User: The target is a HEPN domain-containing protein from Bacteroidales: MTDEERRALVSLRLQNAKDTLIELPVLIEHGFWNTTVSRMYYACYYAVAALLLKHGICVKTHSGIRQAFSKEFVLTGQIDKEQSKFYSNLYANRQSGDYDDFIMMNEDKVRELYPKAVVFIDIIERLINEDL

The starting antibody Fv is: VH: QVQLVQSGAEVKKPGASVKVSCKASGYTFTDEDINWMRQAPGQGLEWMGWIDPEKGETTYADKFQGRVTFTLDTSISTAYMELSRLRSDDTAVYYCARYGWLTLGFDYWGQGTLVTVSS VL: DVVMTQSPLSLPVTLGQPASISCRSSQSRGGTSSLLLLHWYLQKPGQSPQLLIYLVPIRLSGVPDRFSGSGSGTDFTLKISRVEAEDVGVYYCMQTLEDSITFGQGTKLEIK

In silico complex, binder last:
């Protein structure tokens, strides 16, 4: 992959994250709680994948991306531990919600998670856009 | 249907205190932070701070730290802002506003309370 | 301290013509790493401010589609494609940080 191709893919993944994030208010207004949390996770996942790719880290699994994110950005202090806890919580909720054994999401859970997802993606976008 | 209704205009002398009320309706009062802003005549908006009605936690803007106090009466869904040691440059319209969890902004505002501080 | 700088501060516009308002935020302070999420408010004469655009570019329900917000990083723009008489008032950008909220100085839009 050339540097130009990598920059284009980073930009595309970050845009996917933001496009997914702005879907959430509509889902929330219609009371689609499980779908909201699932889309919220994917929004954050796309943002983290974009950040990792910018730094030359190409990982294909959800678990690998979470581990690389922790190693490269959280343990180094570039991203606050509260953000790491949030992403891990979303990752765990995806595990529960993606199987046939439903854990029902509700408005209270979405209310807790949604503002944190907006802040998380905003922080990731800033790190991607820094001149490094 | 969400509504914030503030107390009426006040005239105060320098050195006094004023307490402005903000009664909320149309939503669960403890769900959303209440913010306070002011606007001096002909001037822009200035944020004063917020209160979390669920936990009672407050954050005050540096300019007002030590002079402003936010309180609540959750039994009547009402927030209060008290500003002490008033000066003539505290003359302003004071607003309460709800910090909406979906918008992450001030989606509903009170009608404003004019506080006039004059000798 | 984060500063929100609006331009222009006064904007006379002919009815039916486009209008554009800029908002720039200063850099965050050292030791605090957060990006600013931007909102736009309109305060019509004699009224409380009202939210127009949140989390740029999202229009609040009921806001006409002639209003649009754009921008990234520290530079944001509110556009009105065709100004109507009801659009008169003072426009404010606002940003949030974890424990702080800052408004721009305001842009007074008038019909000339």
């Amino acid at each position: 992959m050339t540097d130009e191709e990598r920059r284009a893919l980073v930009s595309l993944r970050l845009q996917n994250a933001k496009d997914t994030l702005i879907e959430l208010p509509v889902l929330i207004e219609h009371g689609f709680w499980n779908t909201t949390v699932s889309r919220m996770y994917y929004a954050c996942y796309y943002a983290v994948a974009a950040l990792l790719l910018k730094h030359g880290i190409c990982v294909k699994t959800h678990s690998g991306i979470r581990q690389a994110f922790s190693k490269e950005f959280v343990l180094t202090g570039q991203i606050d531990k509260e953000q790491s806890k949030f992403y891990s919580n979303l990752y765990a909720n995806r595990q529960s919600g993606d199987y046939d054994d439903f854990i029902m999401m509700n408005e209270d859970k979405v209310r807790e998670l949604y503002p944190k997802a907006v802040v998380f993606i905003d922080i990731i976008e800033r790190l991607i856009n820094e001149d490094l | 249907q969400v509504q914030l209704v503030q107390s009426g205009a006040e005239v105060k002398k320098p050195g006094a205190s004023v307490k402005v009320s903000c009664k909320a309706s149309g939503y669960t009062f403890t769900d959303e932070d209440i913010n306070w802003m002011r606007q001096a005549p002909g001037q822009g908006l200035e944020w004063m701070g917020w209160i979390d009605p669920e936990k009672g936690e407050t954050t005050y803007a540096d300019k007002f730290q030590g002079r402003v106090t936010f309180t609540l009466d959750t039994s009547i869904s009402t927030a209060y802002m008290e500003l002490s040691r008033l000066r003539s440059d505290d003359t302003a319209v004071y607003y309460c506003a709800r910090y909406g969890w979906l918008t992450l902004g001030f989606d509903y505002w009170g009608q404003g309370t004019l506080v006039t501080v004059s000798s | 301290d984060v500063v929100m700088t609006q331009s222009p501060l006064s904007l006379p516009v002919t009815l039916g013509q486009p209008a554009s308002i800029s908002c720039r935020s200063s850099q965050s302070r050292g030791g605090t790493s957060s990006l600013l999420l931007l909102h736009w408010y309109l305060q019509k004469p004699g009224q409380s401010p009202q939210l127009l655009i949140y989390l740029v570019p999202i229009r609040l329900s009921g806001v006409p589609d002639r209003f649009s917000g754009s921008g990234s990083g520290t530079d944001f723009t509110l556009k009105i494609s065709r100004v109507e008489a009801e659009d008169v008032g003072v426009y404010y950008c606002m940003q949030t940080l974890e424990d702080s909220i800052t408004f721009g100085q305001g842009t007074k839009l008038e019909i000339k």

Where does it sit?

Model: On a helical surface that includes target I22, P25, I28, R111, Y114, V118 and D122. Numbering runs sequentially along each chain. All structures and outcomes here are computed predictions, not measurements.

User: What does heavy-chain D31->Y + L104->D do? D31 rests against target R111 with a backbone hydrogen bond, and L104 touches target P115 and V118.

Model: The mutant is predicted to bind far more weakly than the start, which is our reference. No reliable pose emerges. Burying aspartate against nonpolar residues may be costly, though neither edit is isolated.

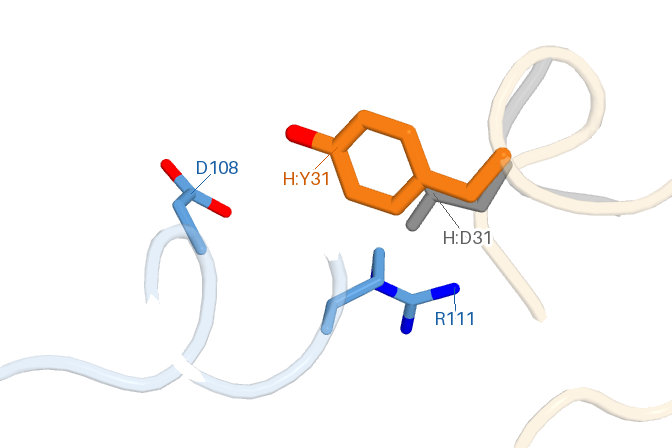
Heavy-chain D31->Y overlaid on the reference pose near target D108 and R111, with the old side chain gray, the new orange and the target blue. Throughout, dashed lines are the polar contacts of just the one model drawn; the text follows the consensus of the predictions, so the two can differ.

User: And heavy-chain W101->L + L102->D? W101 contacts target I28, V110, R111 and Y114. L102 contacts target P25, I28 and Y114, with a backbone hydrogen bond to Y114.

Model: The modelled interaction gets much weaker, and the antibody's placement becomes uncertain. Shrinking the aromatic and adding charge probably spoils a largely hydrophobic fit.

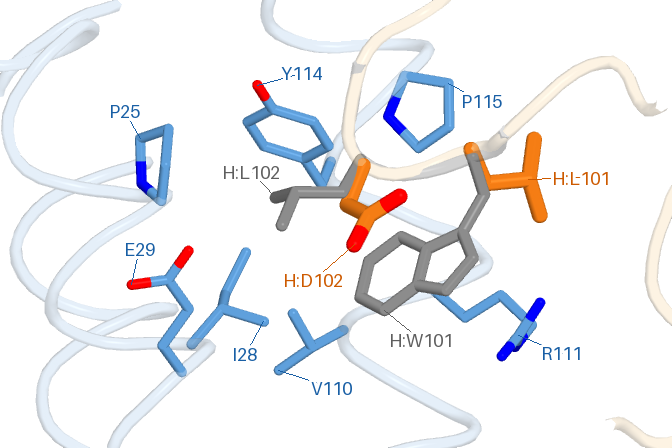
Heavy-chain W101->L + L102->D on the reference pose, around target P25, I28, R111 and Y114.

User: What about heavy-chain D31->Y + E32->V + light-chain L55->V? D31 touches target R111, E32 forms a salt bridge with it, and L55 meets target V118.

Model: This is a far poorer predicted binder, without a dependable pose. Removing acids near the arginine could contribute, as could shortening the leucine.

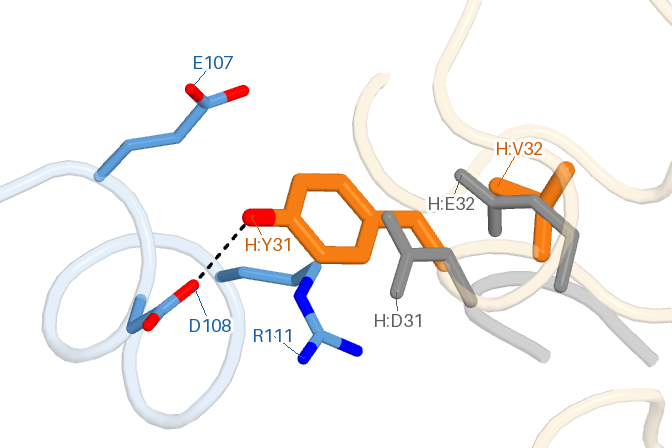
Heavy-chain D31->Y + E32->V beside target E107, D108 and R111.

User: How does light-chain L55->V fare alone, at that contact with target V118?

Model: It underperforms in silico. Valine still reaches V118, but heavy-chain D31 loses its backbone hydrogen bond to target R111. The shorter side chain may subtly change how the antibody sits.

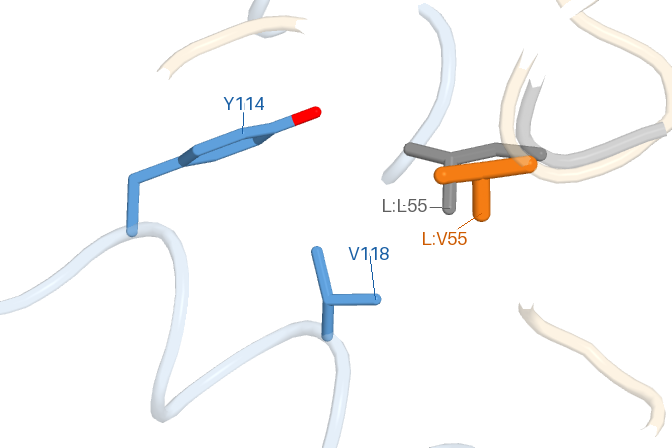
Light-chain L55->V near target Y114 and V118.

User: Take heavy-chain L104->Y + light-chain L55->V. Both leucines touch target V118, and L104 also meets target P115.

Model: The pair is predicted to weaken binding sharply, leaving no trustworthy pose. The drop exceeds that of L55->V alone, suggesting that tyrosine fits poorly at 104.

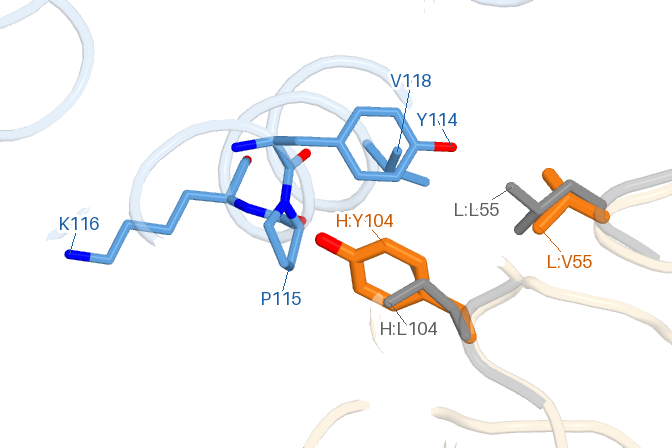
Heavy-chain L104->Y + light-chain L55->V on the reference pose, near target Y114, P115 and V118.

User: What of light-chain L55->Y + I58->L? The originals lie against target V118 and I22, respectively.

Model: The modelled interaction gets weaker. Y55 touches target P25 and hydrogen-bonds to target Y114, L58 meets target I22 and P25, and light-chain E98 gains a salt bridge to target R126. However, heavy-chain D31 and L102 lose their backbone hydrogen bonds, which may outweigh those gains.

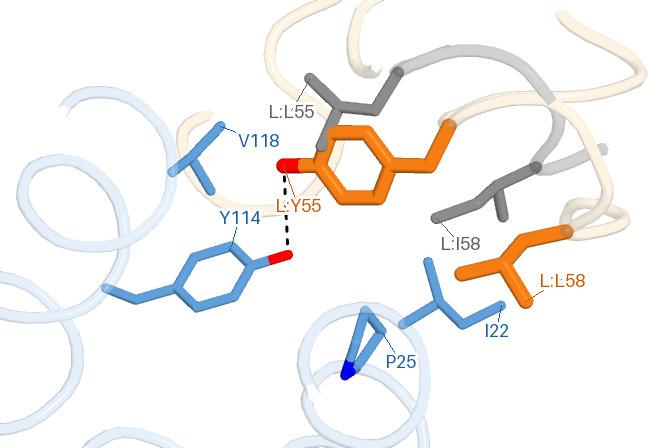
Light-chain L55->Y + I58->L among target I22, P25, Y114 and V118.

User: Consider heavy-chain D31->E + W101->D + light-chain L55->Y. D31 touches target R111, W101 spans target I28, V110, R111 and Y114, and L55 meets target V118.

Model: It underperforms badly in silico and has no settled pose. Aspartate probably cannot replace tryptophan's broad nonpolar surface, although the other edits may share the blame.

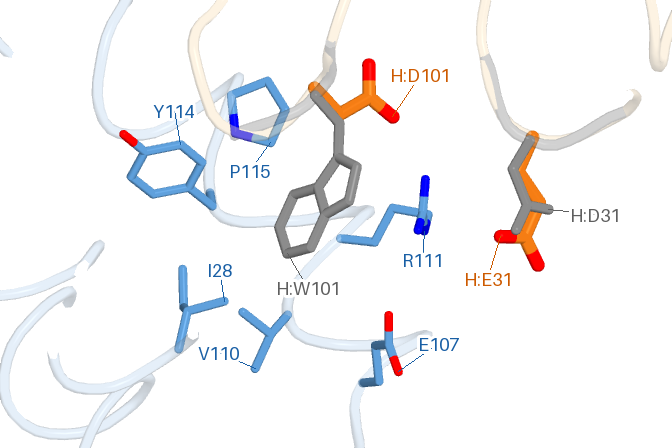
Heavy-chain D31->E + W101->D on the reference pose, near target I28, V110, R111 and Y114.

User: And heavy-chain W101->Q + light-chain L35->H? W101 covers that same patch, while L35 leans on target D122.

Model: Predicted binding is far weaker, with contacts too uncertain to read. Losing the large ring is again a plausible cause.

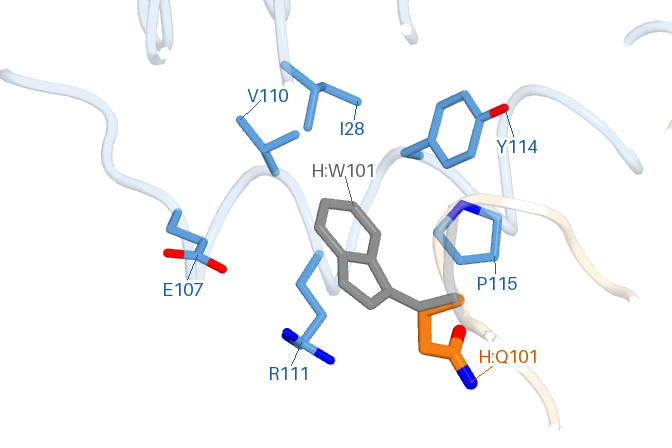
Heavy-chain W101->Q on the reference pose, facing target I28, V110, R111 and Y114.

User: What happens with light-chain T32->S? T32 has no consistent target contact.

Model: Predicted binding is essentially unchanged, so the start remains the reference. Serine touches target R126, apparently to little effect.

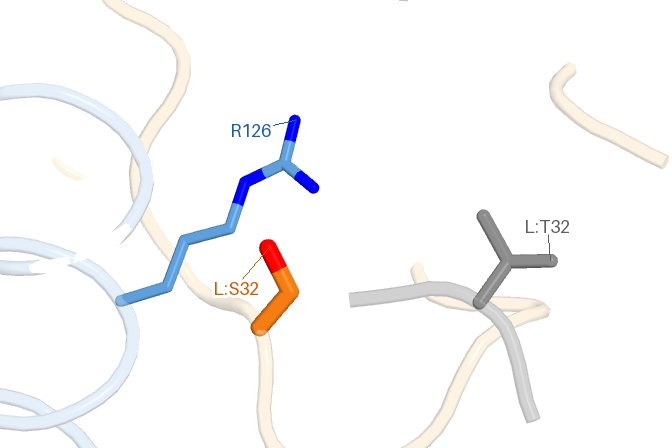
Light-chain T32->S near target R126, with the old binder overlaid on the new pose.

User: How about light-chain S33->R + S34->R + L55->Y? S33 grazes target I123 and R126, S34 grazes target D122 and R126, and L55 contacts target V118.

Model: The mutant is a much poorer predicted binder and cannot be placed reliably. The arginines might crowd or repel R126, but L55->Y clouds that reading.

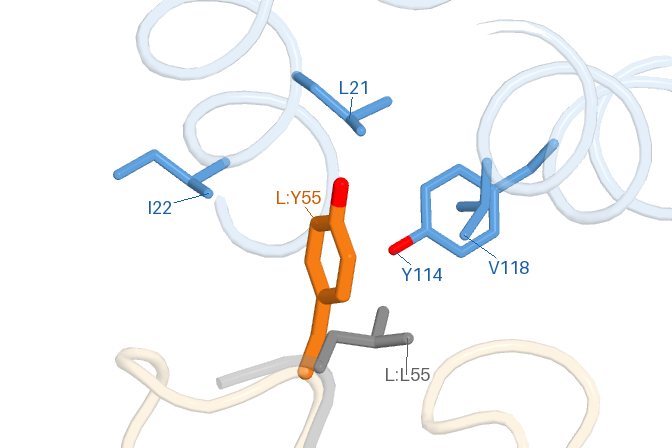
Light-chain L55->Y beside target L21, I22, Y114 and V118.

User: What about heavy-chain D31->Y + L102->V? D31 contacts target R111, and L102 contacts target P25, I28 and Y114.

Model: This mutant is predicted to bind more tightly and becomes the reference. Y31 keeps the R111 contacts and hydrogen-bonds to target D108. V102 retains P25, I28 and the backbone hydrogen bond to Y114, but no longer packs against that tyrosine. Light-chain Y54 gains contact with target P25, while heavy-chain E32 loses its salt bridge. The fit may be snugger overall, though neither edit earns the credit alone.

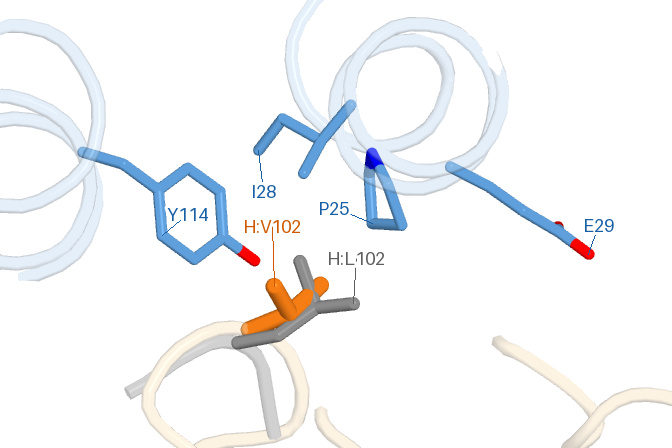
Heavy-chain L102->V beside target P25, I28, E29 and Y114.

User: And light-chain L35->S? In this reference, L35 touches target V119 and D122.

Model: The modelled interaction gets stronger, and the edit is kept. S35 hydrogen-bonds to target D122 and E125, including a backbone bond to D122. Light-chain L36 loses its own backbone bond there but gains contact with target V118. A small hydroxyl probably suits this acidic patch better than leucine does.

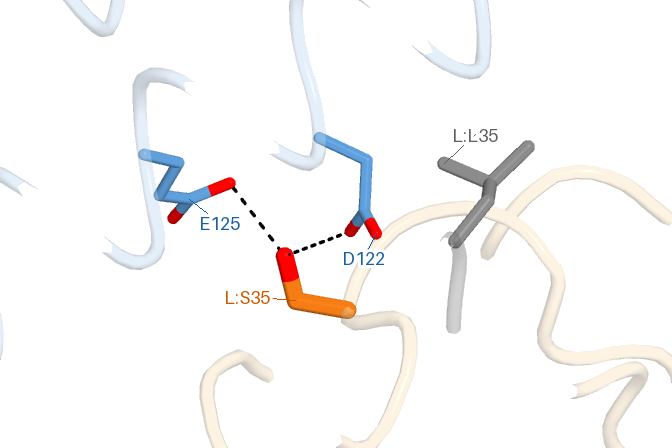
Light-chain L35->S near target D122 and E125, with the old binder on the new pose.

User: Take heavy-chain E32->D + E54->K + light-chain T32->S. E32 now lacks a stable contact, E54 forms a salt bridge with target R111, and T32 brushes target R126.

Model: It outperforms the reference in silico, so all these edits carry forward. D32 stays uninvolved, S32 still brushes R126, and K54 puts positive charge near R111. Light-chain L36 regains its backbone bond to target D122, while heavy-chain Y31 loses its bond to target D108. These contacts do not readily explain the gain.

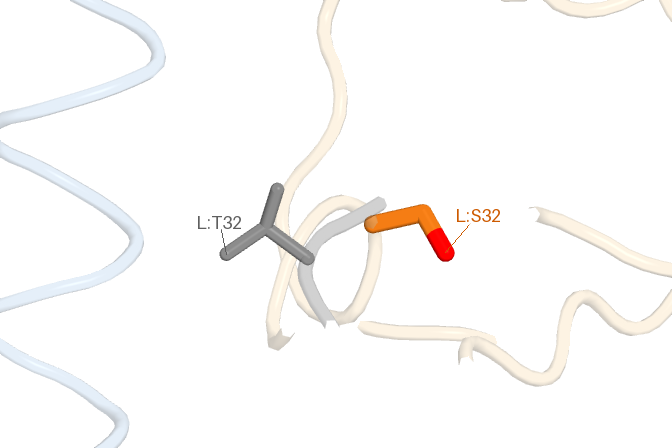
Light-chain T32->S, with the old binder on the new pose and no target residue near enough to draw.

User: What does heavy-chain Y31->K + V102->L + light-chain S35->L do? Y31 touches target R111, V102 sits on target P25 and I28, and S35 now only skims target D122.

Model: It is predicted to bind much more weakly. K31 forms a salt bridge with target D108 but lies against the like-charged R111, which heavy-chain D32 now pairs with. L102 regains packing on target Y114. L35 grazes target K18, and light-chain L36 loses its contact there. Repulsion and a disturbed light-chain loop may both contribute.

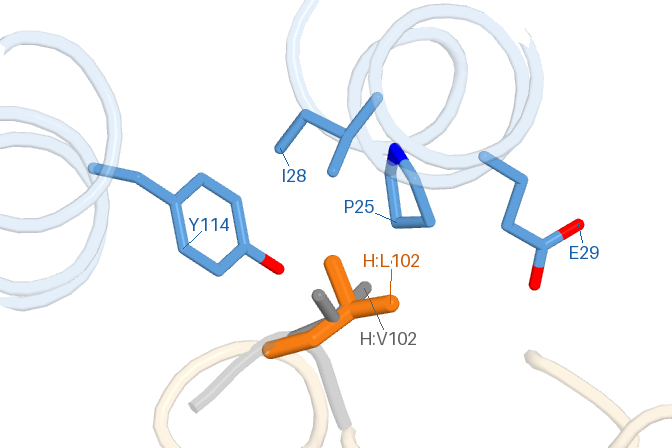
Heavy-chain V102->L near target P25, I28, E29 and Y114.

User: How about light-chain S33->T + L36->N + Y54->I? S33 has no stable contact, L36 touches target K18, I121 and D122, and framework Y54 meets target P25.

Model: The modelled interaction gets far weaker, and the pose shifts. N36 keeps the backbone bond to D122 but trades leucine's packing for target R126. T33 and I54 make no lasting contact. Lost hydrophobic packing is a likely cause.

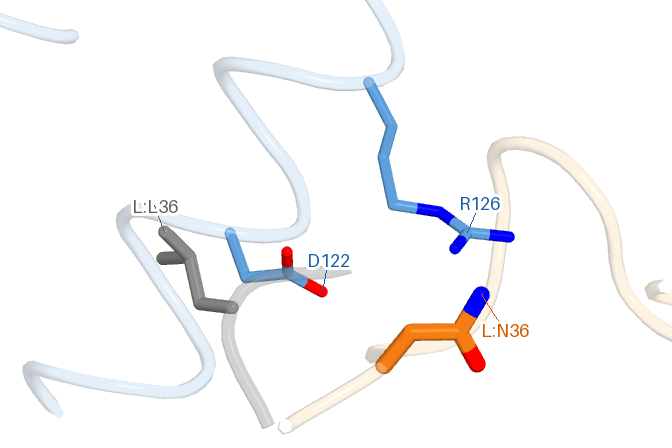
Light-chain L36->N near target D122 and R126, with the old binder on the new pose.

User: And heavy-chain Y31->F + light-chain S34->I? Y31 rests on target R111, and S34 skims target D122.

Model: This is a poorer predicted binder. F31 still touches R111, I34 finds no steady partner, and light-chain L36 loses contact with target K18. Isoleucine may unsettle its loop, or the tyrosine hydroxyl may matter.

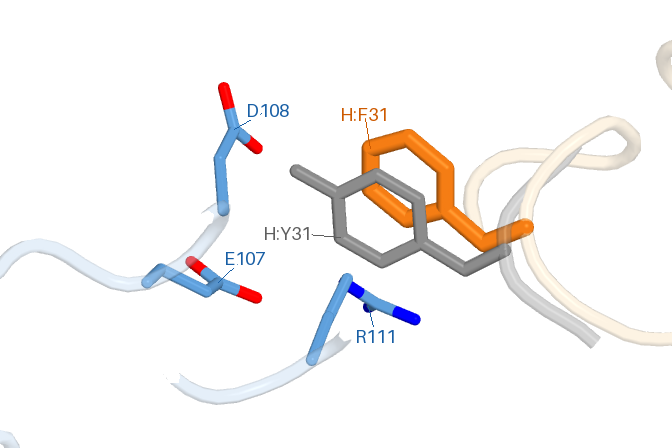
Heavy-chain Y31->F beside target E107, D108 and R111.

User: Which design comes out best overall?

Model: The one carrying heavy-chain D31->Y + E32->D + E54->K + L102->V and light-chain T32->S + L35->S. It has a confidently modelled interface and is predicted to bind far more tightly than the start.

Its sequence is: VH: QVQLVQSGAEVKKPGASVKVSCKASGYTFTYDDINWMRQAPGQGLEWMGWIDPKKGETTYADKFQGRVTFTLDTSISTAYMELSRLRSDDTAVYYCARYGWVTLGFDYWGQGTLVTVSS VL: DVVMTQSPLSLPVTLGQPASISCRSSQSRGGSSSSLLLHWYLQKPGQSPQLLIYLVPIRLSGVPDRFSGSGSGTDFTLKISRVEAEDVGVYYCMQTLEDSITFGQGTKLEIK

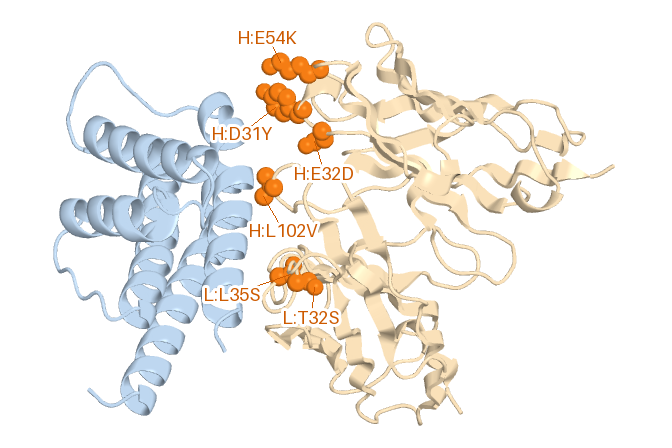
The final complex, with the target pale blue, the binder pale orange and side chains that differ from the start as orange spheres.

User: What does this target want from a binder?

Model: The predictions favor a hydrophobic heavy-chain core: large, aromatic W101 across target I28, V110, R111 and Y114, compact V102 on target P25 and I28, and L104 on target Y114, P115 and V118. Heavy-chain Y31 covers target R111, where a salt bridge appears dispensable.

On the light chain, they favor small, polar S35 near target D122, nonpolar L36 against target K18 and I121, and L37, Y54 and I58 against target V118, P25 and I22, respectively.

They disfavor shortening light-chain L55 to valine. On the less certain evidence of combined edits, they also argue against replacing heavy-chain W101, putting acids in the core, making light-chain 36 polar, or placing arginines near target R126.